# Fitting a minibinder to a DUF2442 protein

A glutamate on one of the target's strands stands out in this site, a charged residue beside a largely hydrophobic patch. The target is a DUF2442 domain-containing protein from Chromatiaceae, and its partner is a 93-residue minibinder.

Target sequence: MRIAEIIHLENHVLLVASEDGAMGLFDIKPYLTGEVFAALQDDDEFTAVHNGGSFIEWACSADLSADTIEAHLIPAPPEIVQQFARRRHHAARSTG

Starting binder: QEIAEFFRLLEGAKEGGEEEEKKFIKFLEERGFDESLAKAFIELLKAKTKEDRKKYFSEFTKDFRKQYPTLDPENQKFAQIIFADAKLEFLSQ

Co-folded model of the target and the binder:
């Protein structure tokens, strides 16, 4: 899986979109017991996530591979997938 | 289906009047959310300015954070979909 976009939600959940158009929800709570990941309980740390394409990484240096994310991704409902696709369409046409 | 019903009622609240809004509010209340959260979501859907979108999404998020831990596990799973939609509505602007 190659990650196209990450959108942080509440309660340590990420909305993840792949380059091939698949989309799902990923819960990082199971990882928060790890020492490196414990900082992500702070919302400012959790929201400081960036897309590495084959991984994601937080400012605190916690990271997760796209393979790990794909293995635990819960598919998003079609309505969310459609709404995300419409958003990307508008953003692509926008100058701004 | 519960997810499909959510999106149907959401669309009704976005385009409809007070009766459609009441149905949407009631649907969320049955799933453990309070009226203020549901109203903030409706205002987010109807907001015309970036300022109002930020305001109502912020109000929705504050209420969501307080209420989410009080929900049973099934309603928590449903709530993740609710927040995802609200976030995408906020970002679509």
């Amino acid at each position: 899986m190659r990650i196209a976009e990450i959108i942080h939600l509440e309660n340590h959940v990420l909305l993840v979109a792949s380059e091939d158009g698949a989309m799902g929800l990923f819960d990082i709570k199971p990882y928060l017991t790890g020492e490196v990941f414990a900082a992500l309980q702070d919302d400012d740390e959790f929201t400081a996530v960036h897309n590495g394409g084959s991984f994601i990484e937080w400012a605190c240096s916690a990271d997760l591979s796209a393979d790990t994310i794909e293995a635990h991704l819960i598919p998003a409902p079609p309505e969310i997938v459609q709404q995300f696709a419409r958003r990307r369409h508008h953003a692509a046409r926008s100058t701004g | 289906q519960e997810i499909a019903e959510f999106f149907r009622l959401l669309e009704g609240a976005k385009e409809g009047g007070e009766e459609e809004e009441k149905k949407f509010i009631k649907f969320l209340e049955e799933r453990g959310f309070d009226e203020s959260l549901a109203k903030a979501f409706i205002e987010l859907l109807k907001a015309k300015t970036k300022e109002d979108r930020k305001k109502y999404f912020s109000e929705f998020t504050k209420d969501f954070r307080k209420q989410y831990p009080t929900l049973d596990p099934e309603n928590q799973k449903f709530a993740q979909i609710i927040f995802a939609d609200a976030k995408l509505e906020f970002l679509s602007q």

That glutamate, E10, meets the binder's T61, F64 and R65 on helix 4 and F83 on helix 5. Helix 5 also covers the target's I7, L9, L15, I80 and F84, while binder helix 1 rests near target P77.

Each step edits the best binder so far, called the reference, and is compared with it. All structures and outcomes come from computational predictions of the interface, not from measurements.

## Helix 5 and the binder's tail

The first step is F83Q, and computed binding goes up sharply. Glutamine keeps phenylalanine's contacts with target L9 and E10 and adds a hydrogen bond to the E10 backbone. That bond, which a phenyl ring cannot supply, probably explains the gain. This design becomes the reference.

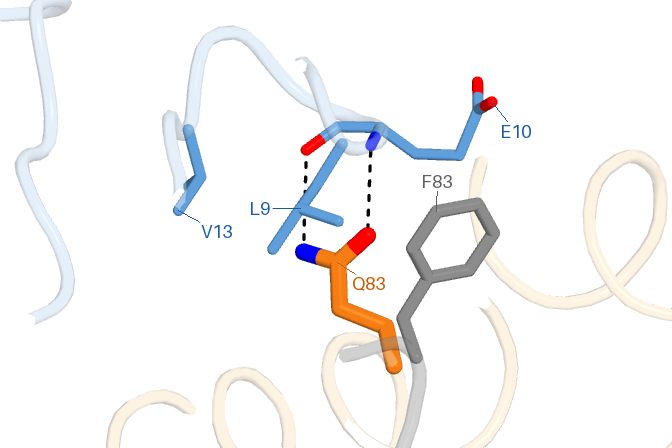
F83Q beside target L9, E10 and V13, with the old side chain gray, the new one orange and target residues blue. In every panel, a dashed line is a polar contact in that particular model; the text counts only contacts that most of the models share.

With Q93N, predicted binding is essentially unchanged. The binder's terminal glutamine has no steady partner, and asparagine only grazes target H90. The edit is not kept.

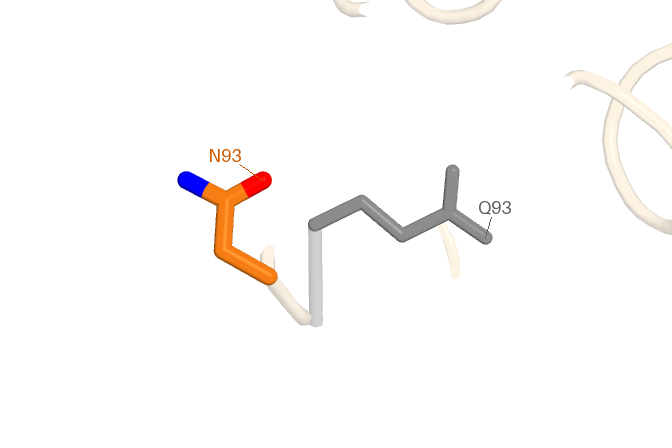
Q93N, with no target residue near enough to draw.

L88M+E89N+S92W makes predicted binding much weaker. In the reference, binder L88 nestles among target L15, I80, Q83 and F84, E89 hydrogen-bonds to target Q83, and S92 brushes target R87. The variant cannot be placed reliably. Disturbing the leucine's fit is a plausible cause, but the edits cannot be separated.

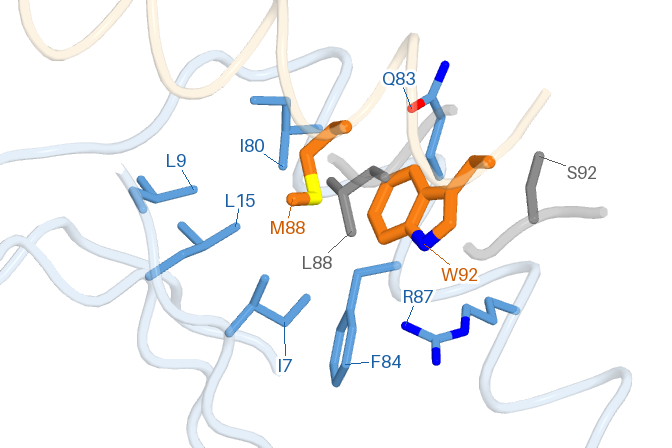
L88M and S92W with target I7, L9, L15, I80, Q83, F84 and R87.

After Q80L, computed binding goes down steeply. Both side chains lie against target V13, so the contacts do not explain the loss.

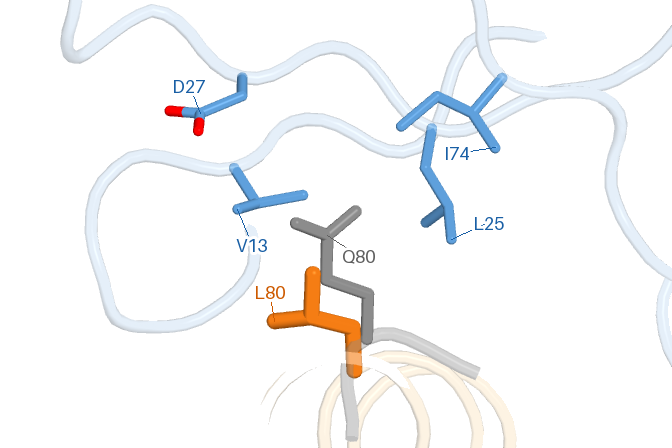
Q80L near target V13, L25, D27 and I74.

The next step is I81Y, and predicted binding is reduced. Tyrosine retains isoleucine's contact with target P77 and also reaches L25. Despite that reach, a bulky ring with a polar tip may suit this spot less well.

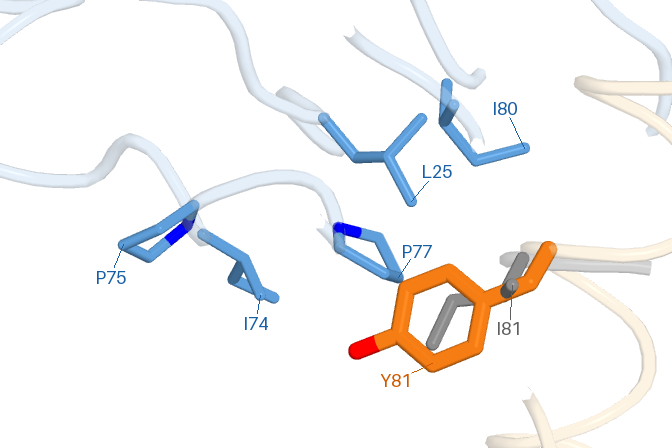
I81Y with target L25, I74, P75, P77 and I80.

## Around the target's helix

F7V, on binder helix 1, leaves predicted binding greatly reduced. Phenylalanine rests on E79 and I80 of the target's helix, whereas the valine variant has no dependable placement. Valine is probably too short to bridge the gap.

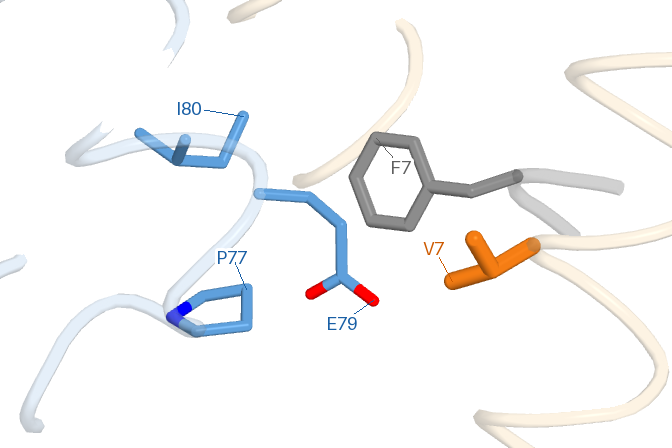
F7V, laid onto the reference pose, with target P77, E79 and I80.

With A84M+D85Y+L91M on helix 5, predicted binding is far weaker. Beforehand, A84 lightly touches target L9, L15, L25 and I80, D85 meets target I80, and L91 lies against target I7 and R87. The variant's position is uncertain. Larger side chains at 84 and 85 may crowd the interface, though no edit is isolated.

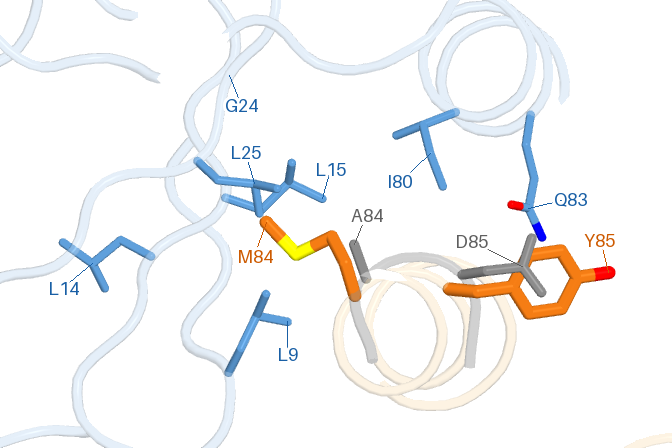
A84M and D85Y, laid onto the reference pose, near target L9, L15, L25, I80 and Q83.

## Helices 4 and 5 around target E10

Q1S+R65K+D85S makes computed binding go up. Binder position 1 has no steady contact before or after. Lysine at 65 keeps the salt bridge to target D43 and still touches E10, but loses arginine's salt bridge to it. Serine at 85 trades contact with target I80 for hydrogen bonding to target Q83, and binder Q80 eases away from target V13. The new hydrogen bonding may help, but credit belongs to the set, which is carried into the new reference.

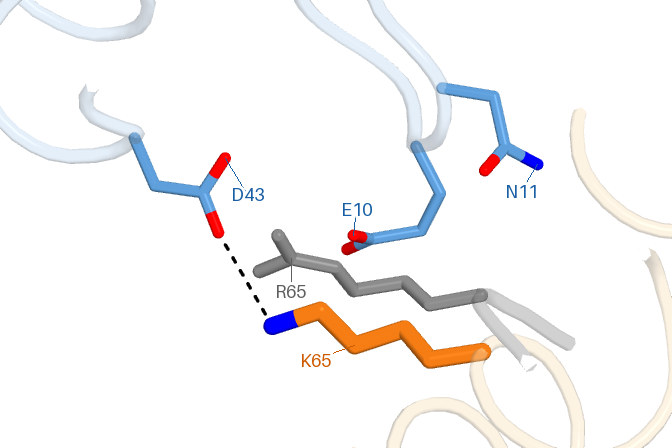
R65K with target E10, N11 and D43.

Following K65R+I81L+A84I, predicted binding is weaker. Arginine pairs with target E10 instead of D43, leucine stays on target P77, and isoleucine presses on target L9, L25 and I80, where alanine makes only light contact. Binder Q83 loses its hydrogen bond, and binder T61 and L88 lose contact with target E10 and L15, respectively. Bulk at 84 may be shifting the helix.

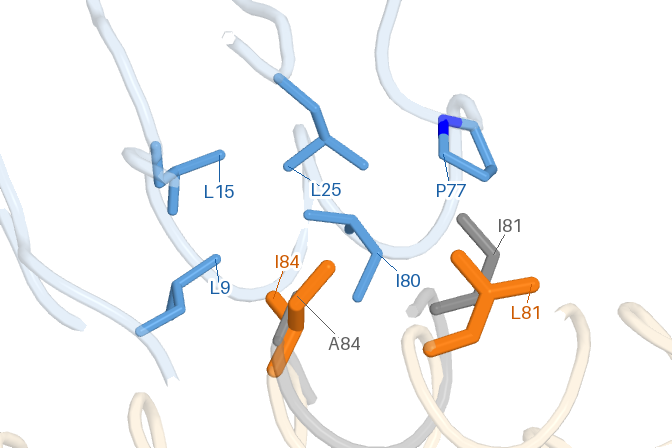
A84I and I81L with target L9, L15, L25, P77 and I80.

Q80L is now tried on this reference, and predicted binding is reduced. Glutamine skims target E10, V13 and L25, while leucine settles against V13. Firmer hydrophobic contact does not pay here, for reasons the contacts leave unclear.

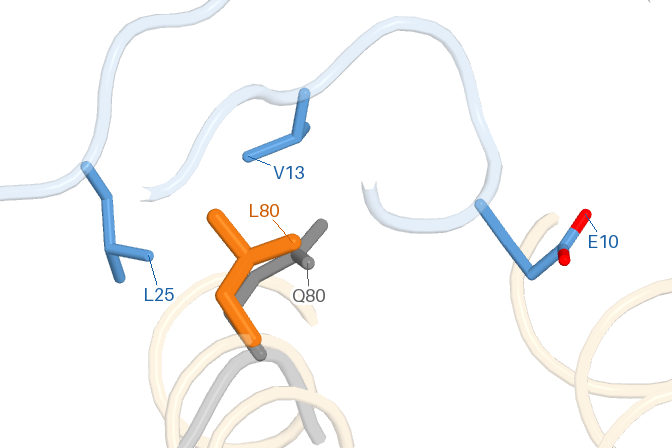
Q80L beside target E10, V13 and L25.

The binder edit Q83K sends computed binding far down. Lysine still touches target L9 and E10 and gains a salt bridge to E10, but gives up the hydrogen bond to its backbone. Binder T61 also leaves E10, although binder Q80 and A84 pack more closely. Charge pairing seems a poor substitute for the amide's bond.

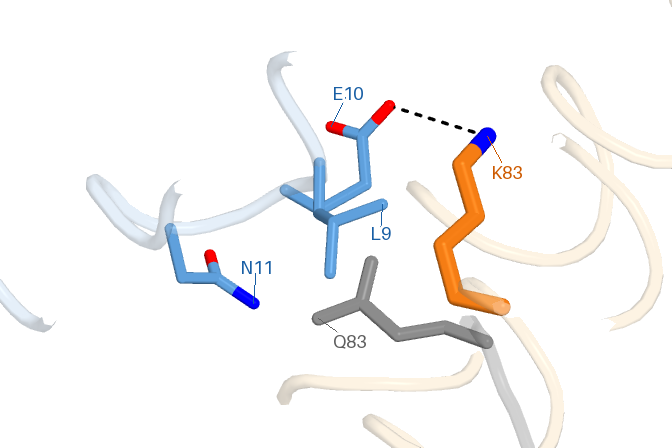
Q83K with target L9, E10 and N11.

## Along the target's strand to the hydrophobic patch

With F7L+K65E+L91Y, predicted binding is much reduced. The edits alter contacts with target E79 and I80, E10 and D43, and I7 and R87, respectively, and no trustworthy arrangement emerges. Glutamate at 65 would face acidic residues, so repulsion is one likely contributor.

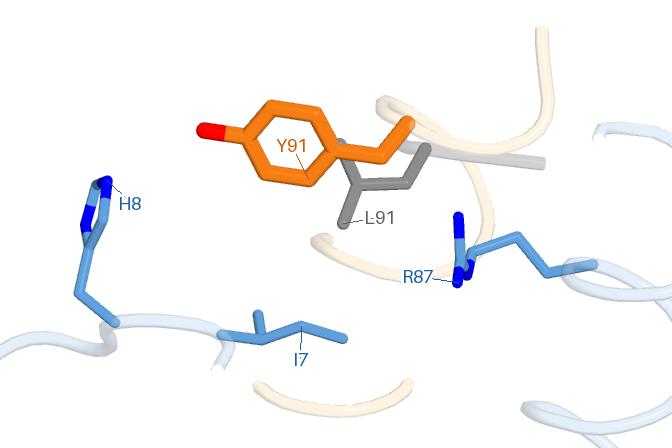
L91Y, laid onto the reference pose, with target I7, H8 and R87.

Q83Y+L91Y+S92R gives weaker predicted binding. Binder Y83 keeps the packing but lacks the hydrogen bond to the target's E10 backbone. Y91 holds target R87 but releases I7, and R92 leaves target R87. Binder K65 also loses its salt bridge, and new contacts with target H8, V13 and H90 apparently do not compensate. No single edit can be blamed.

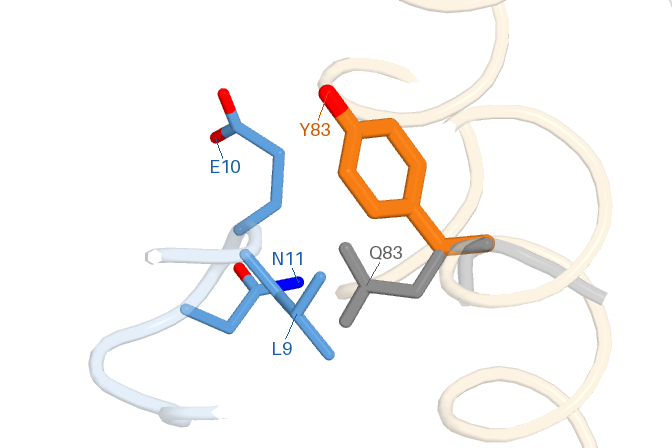
Q83Y beside target L9, E10 and N11.

When the edit is L88A, computed binding goes down. Alanine still meets target Q83 and F84 but no longer reaches L15 or I80, and binder L91 slips off target I7. This hydrophobic hollow appears to need a side chain large enough to fill it.

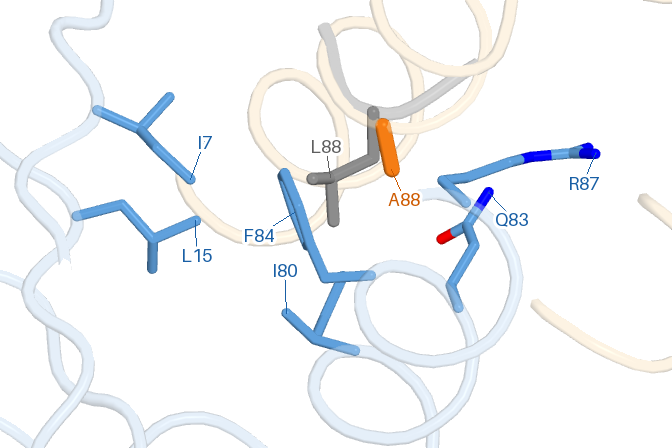
L88A with target I7, L15, I80, Q83, F84 and R87.

## The binder's loop and adjoining helix 5

The step Y68F edits the loop after helix 4, and predicted binding is improved. Tyrosine leans on target N11, while phenylalanine has no steady target partner. Instead, binder L71 meets N11 and forms a backbone hydrogen bond with target K29. Removing the hydroxyl may let the loop resettle, even though binder D72 comes close to the like-charged target D27. The edit joins the reference.

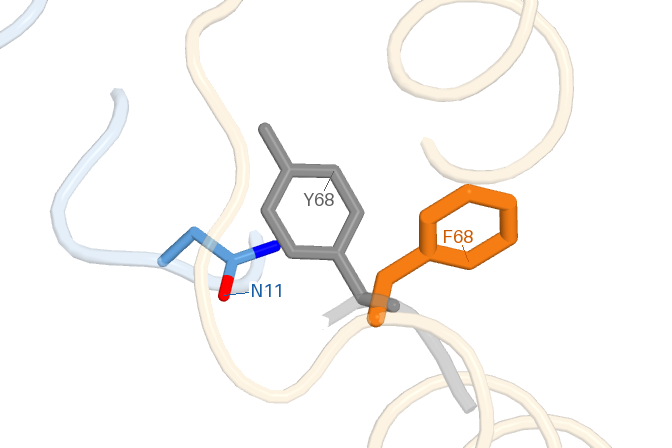
Y68F with target N11.

F68W+L71S+I81L makes predicted binding far weaker. Tryptophan reaches target N11, but serine loses L71's contacts with N11 and K29. Binder P73 leaves target V13 and D27, and leucine at 81 keeps target P77 but not I80. Loss of the loop's fit may matter, though these edits are not separated.

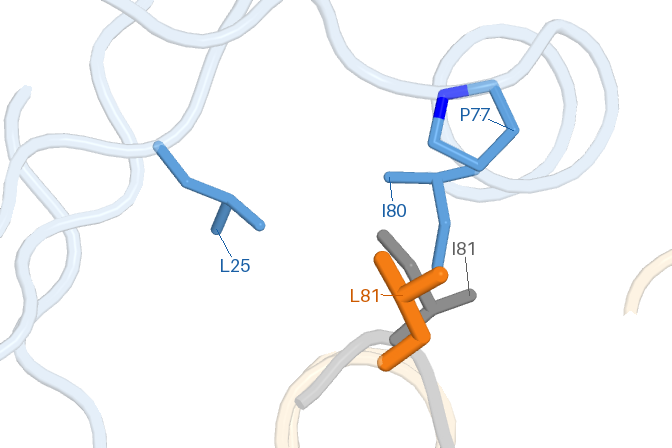
I81L beside target L25, P77 and I80.

With E19K+Q80L+L88I, predicted binding is about unchanged. Position 19, on binder helix 2, makes no steady contact either way. Leucine at 80 keeps target V13 and trades L25 for L9 and E10, while isoleucine at 88 trades target L15 for R87. Binder F68 gains target contacts as L71 and T61 lose theirs. These shifts may cancel, and the reference stays.

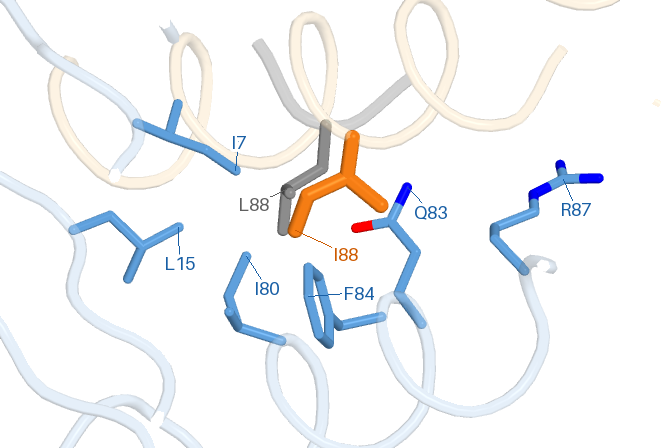
L88I with target I7, L15, I80, Q83, F84 and R87.

## The whole interface

The best design carries Q1S+R65K+Y68F+F83Q+D85S, and its predicted binding is much stronger than the starting binder's.

Final binder: SEIAEFFRLLEGAKEGGEEEEKKFIKFLEERGFDESLAKAFIELLKAKTKEDRKKYFSEFTKDFKKQFPTLDPENQKFAQIIQASAKLEFLSQ

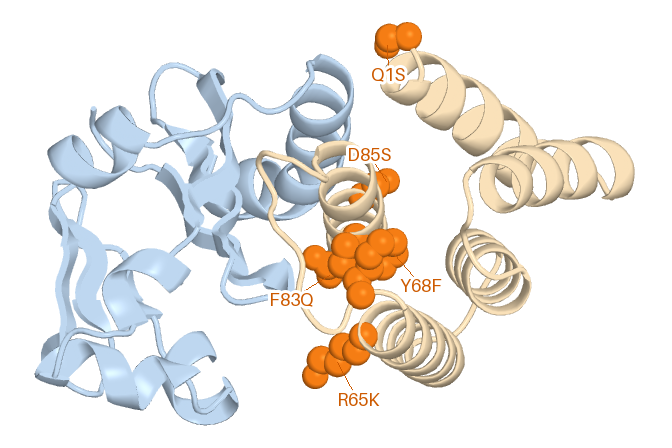
The final complex, with the target pale blue, the binder pale orange and side chains that differ from the start as orange spheres.

The predictions favor a binder that combines well-placed polar groups with snug packing. Glutamine at binder position 83, bonded to the target's E10 backbone, has the clearest support. The best design also offers lysine at 65 to target D43, lysine at 87 to target H8, and serine at 85 and glutamate at 89 to target Q83, though none of these is tested alone.

For packing, the predictions favor phenylalanine at binder position 7, isoleucine at 81, a leucine-sized side chain at 88 and probably a small one at 84. In the loop, they favor phenylalanine at 68, with L71 against the target. They argue against shrinking 7 or 88, placing a ring or lysine at 83, putting tyrosine at 81, or swapping glutamine at 80 for leucine on its own. An acidic side chain at 65 is probably also best avoided.